Mutations of a minibinder against a Methylotenera DUF4440 domain-containing protein

Target, the DUF4440 domain-containing protein from Methylotenera: MKNLDPQHEICKARRRYNDAILHRDVDAICRFFAPDYFVMTGRGVQSRGIHEQHRRWSESFSSDPIVCYRRRTTGLSVRKQFACAEERGSWAGKYFLNQRVVLVGGVYSAKWQMHENGEWLIQTEVFTTLKSFAVKA

Starting minibinder: MTKEEKKEIFKENGVEYSEENKEQKLYFLLANVVMFIDSDDKEEKEYELKILKYIYKEVEEGYGDKDLMEFIEFMIEIVEKHLKELE

The predicted pose of the binder on its target:
């Protein structure tokens, strides 16, 4: 039995997920997701499953040369008896829309589950936009 | 802040310093700070806070765009909370 600290492993996975987004590596991004992954994004889009996430990230990266998001864990509650954890955090990002650069930021919550292979995977994420600003081109 | 300090900040962030396009250059600096929100390095976070406060002051002394100032205030709050965690 691995004696790995769930808090450390989840925070490390979050950082690696950030790096996958930075490198626009859709396959790497999707490896953090549970099979029934669900997300509600800061723009109000709902997406379910790894296949849909792969398609949406691929389309986003191909159509938006600047899109990127960074997330930081601010709190984590591990439920060892259920092999799951609740994460809360802050996020910020940028994207291109209507010939403008949009800067955005907010908070998020996530549910993680440890799967039989010992990996912590994300089951659910909800991103809430709290502030945004569009930069004139 | 001195002219040389301003030039160094812009250079370090890959942005050429120019008084003529200052507003656009400030936006590029802000976008760079957004991209390092998750850094856990105390010195880097202190630098981020320094840049955010510089941009805030420049915007405030200009036209004082409320939406931009509110976004910068949000970013400052995040960085300050993170810095307290690193103490």
């Amino acid at each position: 039995m691995k004696n790995l600290d769930p808090q450390h492993e989840i925070c490390k996975a979050r950082r690696r997920y950030n790096d996958a987004i930075l490198h626009r590596d859709v396959d790497a991004i999707c490896r953090f997701f549970a099979p029934d992954y669900f997300v509600m994004t800061g723009r109000g889009v709902q997406s379910r499953g790894i296949h849909e996430q792969h398609r949406r990230w691929s389309e986003s990266f191909s159509s938006d040369p600047i899109v990127c998001y960074r997330r930081r864990t601010t709190g984590l509650s591990v439920r060892k008896q259920f092999a799951c954890a609740e994460e809360r955090g802050s996020w910020a990002g940028k994207y291109f829309l209507n010939q403008r650069v949009v800067l955005v930021g907010g908070v998020y919550s996530a549910k993680w589950q440890m799967h039989e292979n010992g990996e912590w995977l994300i089951q659910t994420e909800v991103f809430t936009t709290l502030k945004s600003f569009a930069v004139k081109a | 802040m001195t002219k040389e300090e301003k030039k160094e900040i812009f250079k370090e962030n890959g942005v050429e310093y120019s008084e003529e396009n200052k507003e656009q250059k400030l936006y590029f600096l802000l976008a760079n700070v957004v991209m390092f929100i998750d850094s856990d390095d105390k010195e880097e976070k202190e630098y981020e806070l320094k840049i955010l406060k510089y941009i805030y002051k420049e915007v405030e002394e200009g036209y004082g765009d409320k939406d931009l100032m509110e976004f910068i205030e949000f970013m400052i709050e995040i960085v300050e909370k993170h810095l307290k965690e690193l103490e």

All structures and binding effects described here are model predictions, and experiments might show something different.

The first candidate carried D38E, and its predicted affinity was much lower than that of the starting design. In a binder loop, D38 had formed a hydrogen bond with target N18 and a salt bridge with target R70, while also lying against R72. With glutamate, no reliable complex was modelled. The charge was unchanged, so the extra methylene may have carried the carboxylate past the spot where it could reach both partners. The starting design remained the parent.

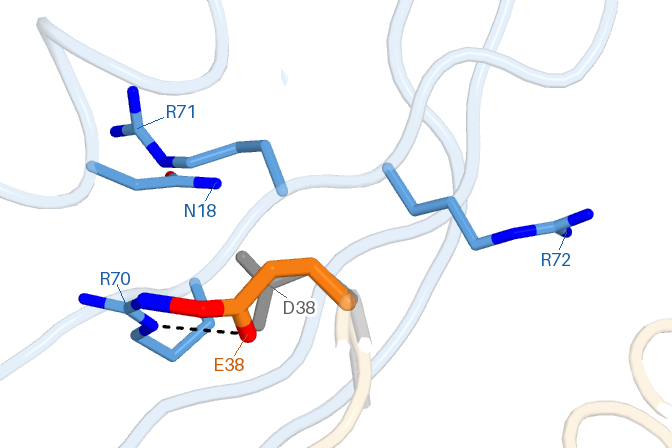
Binder mutation D38E near target N18, R70, R71 and R72, with the old side chain in gray, the new one in orange and target residues in blue. The close-ups each come from a single predicted structure, whose polar contacts are dashed; only those that persist from model to model count as bonds in the text.

D67E+E70A, both in binder helix 4, left computed binding about level. Glutamate at 67 rested against target F133 as aspartate had, whereas alanine at 70 gave up a salt bridge with target K131 and only grazed it. Nearby contacts were reshuffled, with binder A31 reaching target L103 and binder V34 leaving A92 and G93. The salt bridge thus appeared dispensable, as exposed ion pairs often are. The parent was kept.

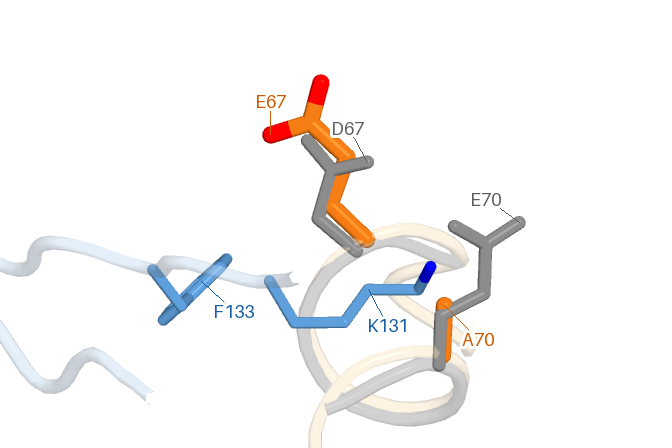
Binder mutations D67E+E70A beside target K131 and F133.

F74H was predicted to be very harmful. From helix 4, binder F74 had covered target G105 and G106 and touched L130 and K131. Glycines in a strand leave a shallow, bare surface on which a phenyl ring can lie. Histidine is also flat, but smaller and more polar, which probably suited this patch poorly. The model could not place the variant with certainty, and it was dropped.

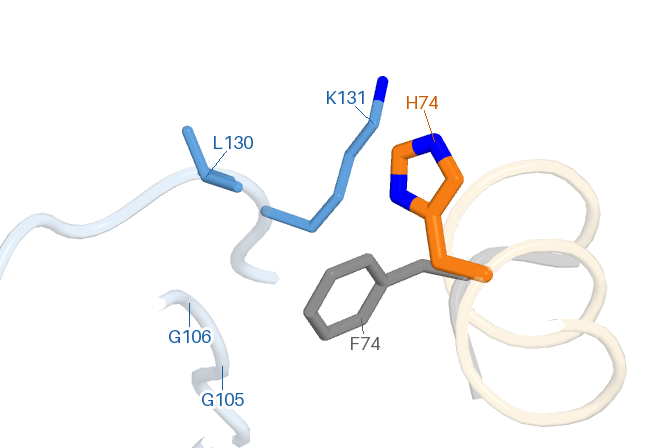
F74H, overlaid on the parent's pose, with target G105, G106, L130 and K131.

Computed binding also went down sharply with F74E, again without a dependable bound structure. Glutamate might in principle have paired with target K131, but it removed the ring and put a charge over the glycines, where shedding water would be costly. This mutation was likewise discarded.

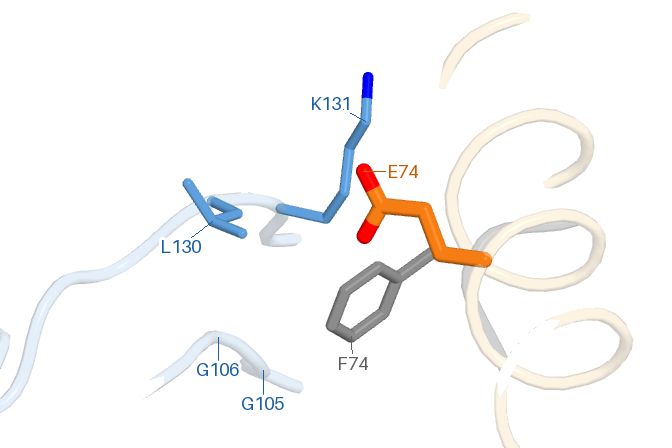
F74E, overlaid on the parent's pose, among target G105, G106, L130 and K131.

For Y27K+F74Y, predicted affinity was far lower. In binder helix 2, lysine at 27 still lay against target F133 and V135, though without an aromatic face to offer them. Tyrosine at 74 kept contact with target G105, L130 and K131 and hydrogen-bonded to the backbone of G106, while binder I78 lost touch with target S90. Either mutation could have been responsible, but a penalty for burying the hydroxyl would agree with the other polar replacements of F74. Neither was retained.

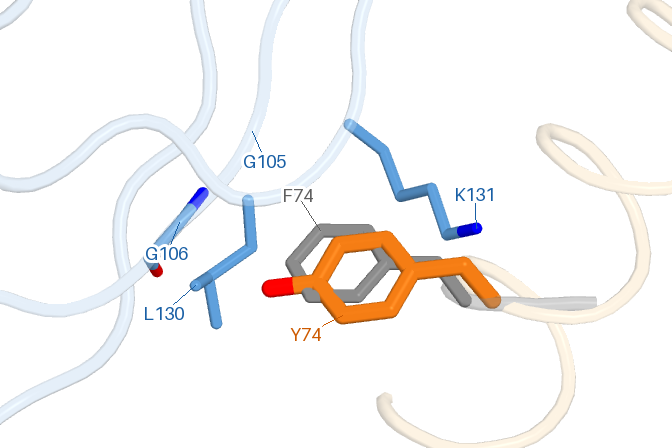
F74Y at target G105, G106, L130 and K131.

The pair D38G+E70Y was predicted to be severely harmful and gave no trustworthy complex. Glycine removed the carboxylate that had engaged target N18 and R70, and it may have loosened the binder loop. Tyrosine replaced the acidic partner of target K131. Since that salt bridge had been lost before at little cost, D38G was the likelier cause, although the bulk of tyrosine could not be excluded. The parent stood.

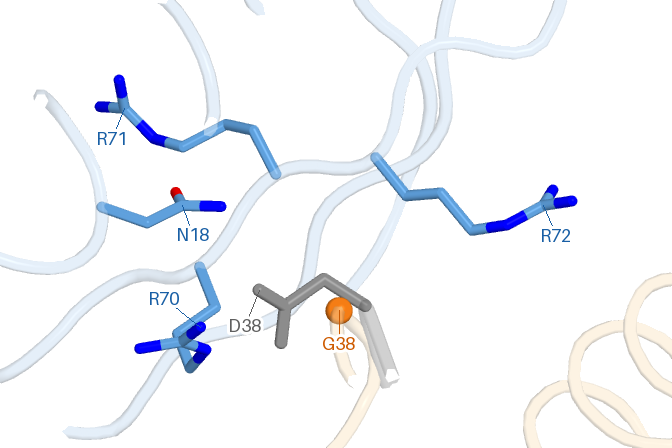
D38G with target N18, R70, R71 and R72.

M35V+E85Y made little difference to computed binding. Binder M35, in helix 2, had lain across target C68, R70 and K94; the shorter valine kept C68 and K94 and touched G93 instead of R70. Near the end of helix 4, tyrosine at 85 exchanged a salt bridge with target R72 for a hydrogen bond to Q7 and contact with C11, T73, T74 and G75. Binder N32 also gained a hydrogen bond to target K94. Gains and losses may have cancelled, and the pair was not carried forward.

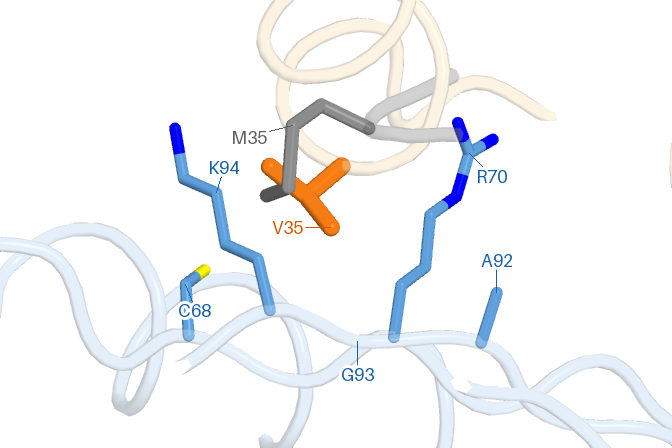
M35V near target C68, R70, A92, G93 and K94.

With D38N+F71I, computed binding fell steeply, and the binder's placement became uncertain. Asparagine kept the size of D38 but lacked the charge for a salt bridge with target R70. Binder F71, in helix 4, had nestled among target L103, V104, K131, S132 and F133, a site that a smaller, branched isoleucine would probably fill less well. The two effects could not be separated, and both mutations were set aside.

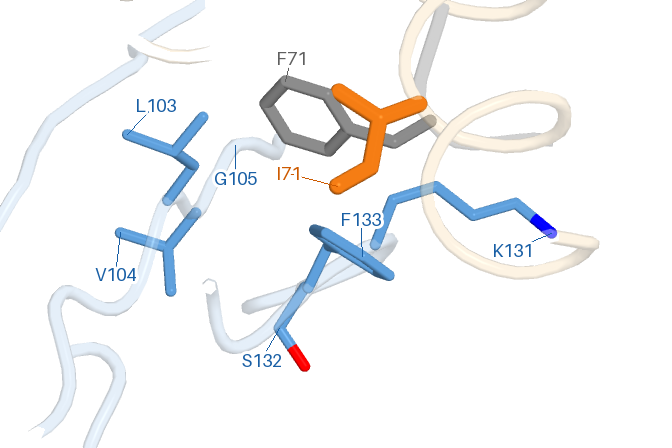
F71I, overlaid on the parent's pose, with target L103, V104, G105, K131, S132 and F133.

M35F alone gave a much lower predicted affinity. Phenylalanine left the methionine's site at target C68, R70 and K94 and met L22 instead. The adjoining binder loop suffered too, as I37 lost contact with target A92 and D38 no longer lay against R70 and R72. A rigid ring apparently could not fit where methionine or valine had, and the parent was unchanged.

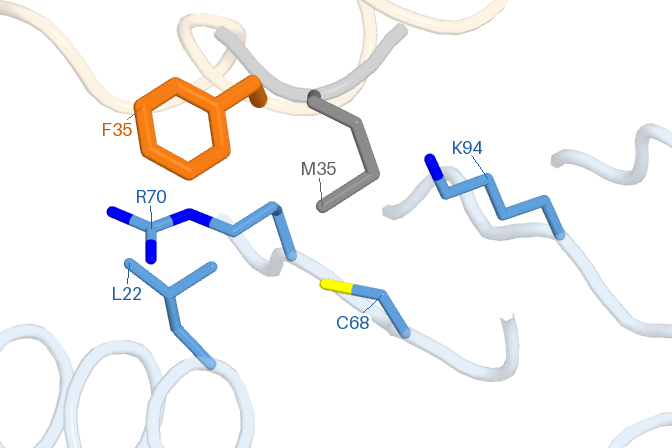
M35F with target L22, C68, R70 and K94.

F71L was predicted to be highly harmful, and no convincing bound arrangement emerged. This single mutation showed that hydrophobicity alone was not enough at binder position 71. Leucine presumably lacked the reach and flat surface with which phenylalanine had spanned the target strands carrying L103 and F133. It was not kept.

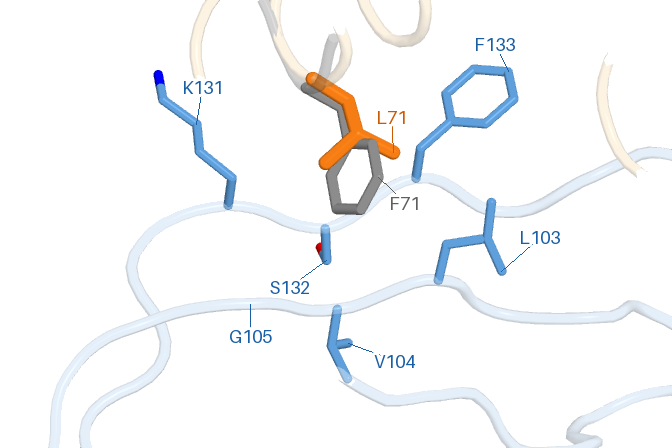
F71L, overlaid on the parent's pose, amid target L103, V104, G105, K131, S132 and F133.

Combining M35F+F71M also sent computed binding far down and left the complex poorly defined. Methionine at 71 offered a flexible chain in place of the ring beside target L103 and F133. Because M35F was already damaging by itself, this candidate said little about whether methionine could serve there. It was rejected.

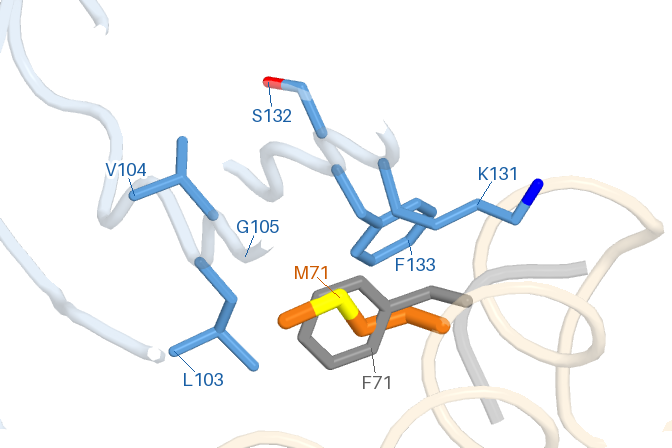
F71M beside target L103, V104, G105, K131, S132 and F133.

Predicted affinity was higher with E73K+H82N, both in binder helix 4. Position 73 had no persistent target contact before or after its charge reversal. Asparagine at 82 preserved the histidine's hydrogen bond and close contact with target R72, its amide oxygen being a natural acceptor for arginine. Elsewhere, binder Y27 gained contact with target V101 and L103 and a hydrogen bond to the V101 backbone, while binder V34 drew away from A92 and G93. These changes did not clearly explain the gain or assign it to either mutation. The candidate became the new parent.

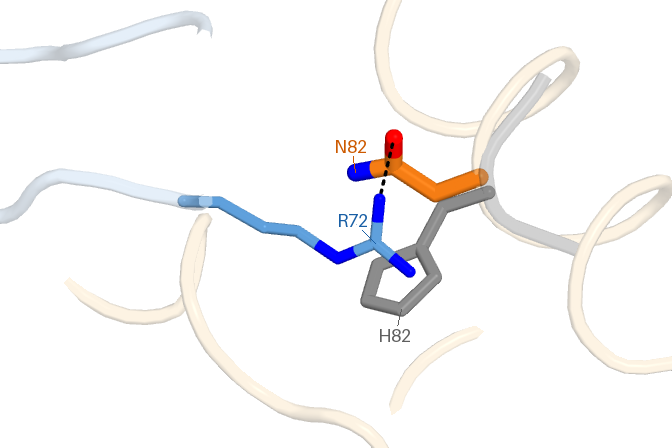
H82N next to target R72.

Against this parent, M75L+N82G lowered computed binding greatly. Binder residue 75, in helix 4, only skimmed target A92 as either methionine or leucine. Glycine at 82 lost the hydrogen bond to target R72 and nearly all contact with it, and glycine also tends to destabilize helices. Binder M35 slipped from target A92 and G93, and I37 from S90. N82G seemed the more plausible cause, though it was not tested alone, and neither mutation was adopted.

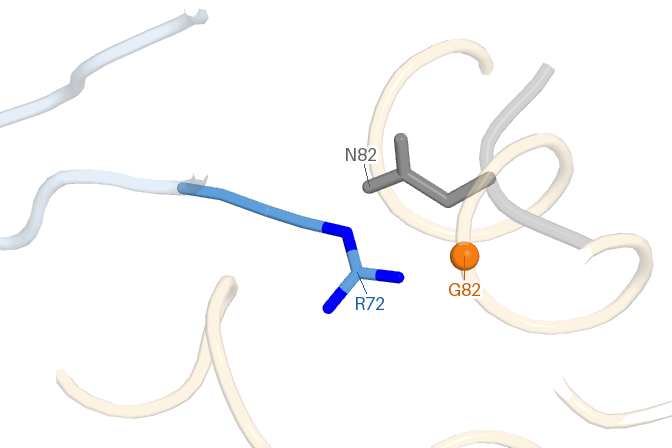
N82G and target R72.

L30F+D40W was predicted to be harmless but brought no clear benefit. In binder helix 2, phenylalanine at 30 touched target L103 as leucine had. In the loop, tryptophan at 40 traded a salt bridge with target R72 for contact with R15. The binder shifted on the target, so that its Y27 hydrogen-bonded to the backbone of L103 while its I37 lost R70, S90 and W91. The larger side chains seemed to redistribute the interface without strengthening it, and the parent was retained.

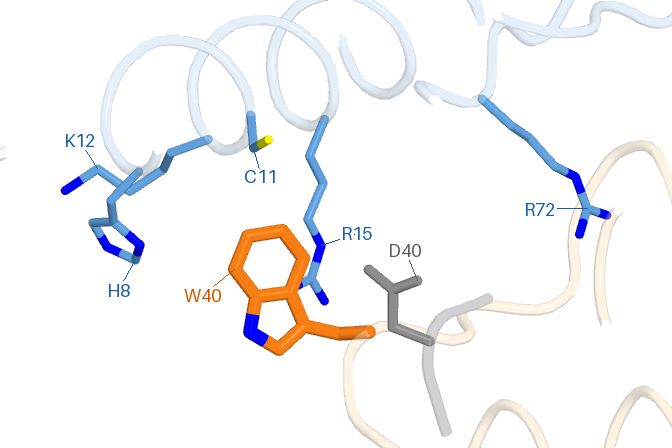
D40W near target H8, C11, K12, R15 and R72.

Computed binding went up with V34I. In the parent, this helix 2 valine had only just reached target A92 and L103, whereas isoleucine sat against both. No other contact changes were noted. The added carbon probably filled a small gap between nonpolar side chains while preserving valine's branched shape. V34I joined E73K+H82N in the new parent.

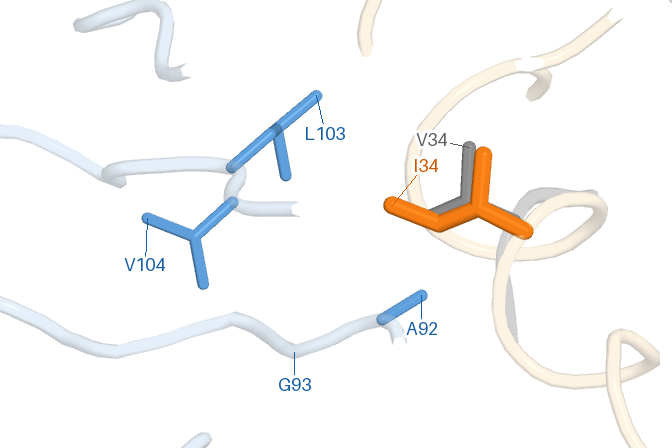
V34I with target A92, G93, L103 and V104.

S39L was predicted to be strongly harmful. The serine in the binder loop had scarcely met target R72, and leucine pressed against both R70 and R72. Although binder D40 gained a salt bridge with target R15, binder I34 lost A92 and L103, and M35 lost R70. Extra bulk in the loop may have levered helix 2 away from its nonpolar seat. Serine was kept.

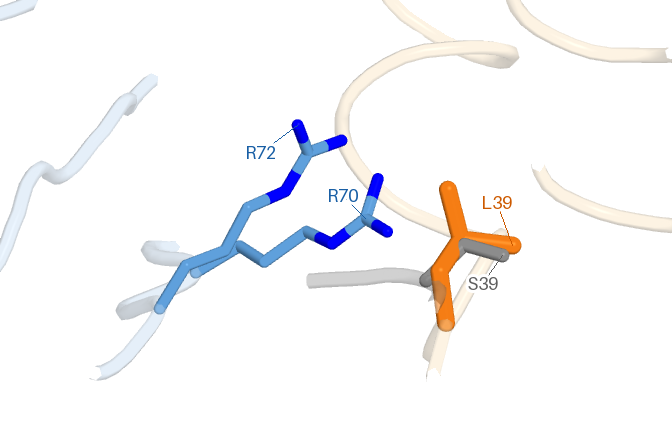
S39L against target R70 and R72.

M69L left predicted affinity essentially unchanged. Neither methionine nor leucine at this helix 4 position made lasting contact with the target, consistent with a conservative exchange outside the interface. It was not carried forward.

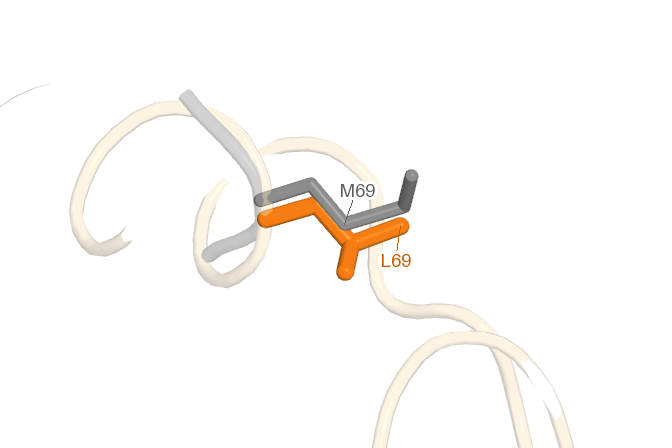
M69L, with no target residue close enough to be drawn.

The best design overall therefore carried V34I+E73K+H82N. Its predicted affinity was much higher than that of the starting design, and its interface was modelled with confidence.

Final minibinder: MTKEEKKEIFKENGVEYSEENKEQKLYFLLANVIMFIDSDDKEEKEYELKILKYIYKEVEEGYGDKDLMEFIKFMIEIVEKNLKELE

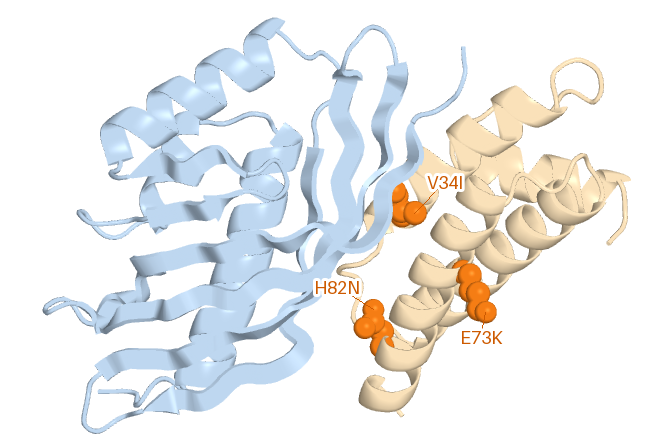
The final complex, with the target in pale blue, the binder in pale orange and side chains that differ from the start as orange spheres.

Taken together, the predictions favored a binder that covered the target's strands with closely fitted nonpolar side chains. Phenylalanine was preferred at binder position 71, between target L103 and F133, and at 74, over G105 and beside L130 and K131. Isoleucine at 34 suited the space by target A92 and L103, and methionine at 35 suited the surface around C68 and K94, with valine tolerated in one pairing. Binder Y27, L30 and I37 extended this cover. At the target's arginine-rich patch, the predictions favored aspartate at 38 for N18 and R70, and a polar residue such as asparagine at 82 beside R72, which binder D40 and E85 also engaged through salt bridges.

The changes to avoid, by the same predictions, were polar or charged replacements of F74, aliphatic replacements of F71, a ring at 35, a bulky residue at 39 and probably glycine at 82. No candidate that altered D38 held its computed binding, even when the charge was conserved. The salt bridges from binder positions 40, 70 and 85 appeared more negotiable, and added contacts were of little use when they displaced those already well seated.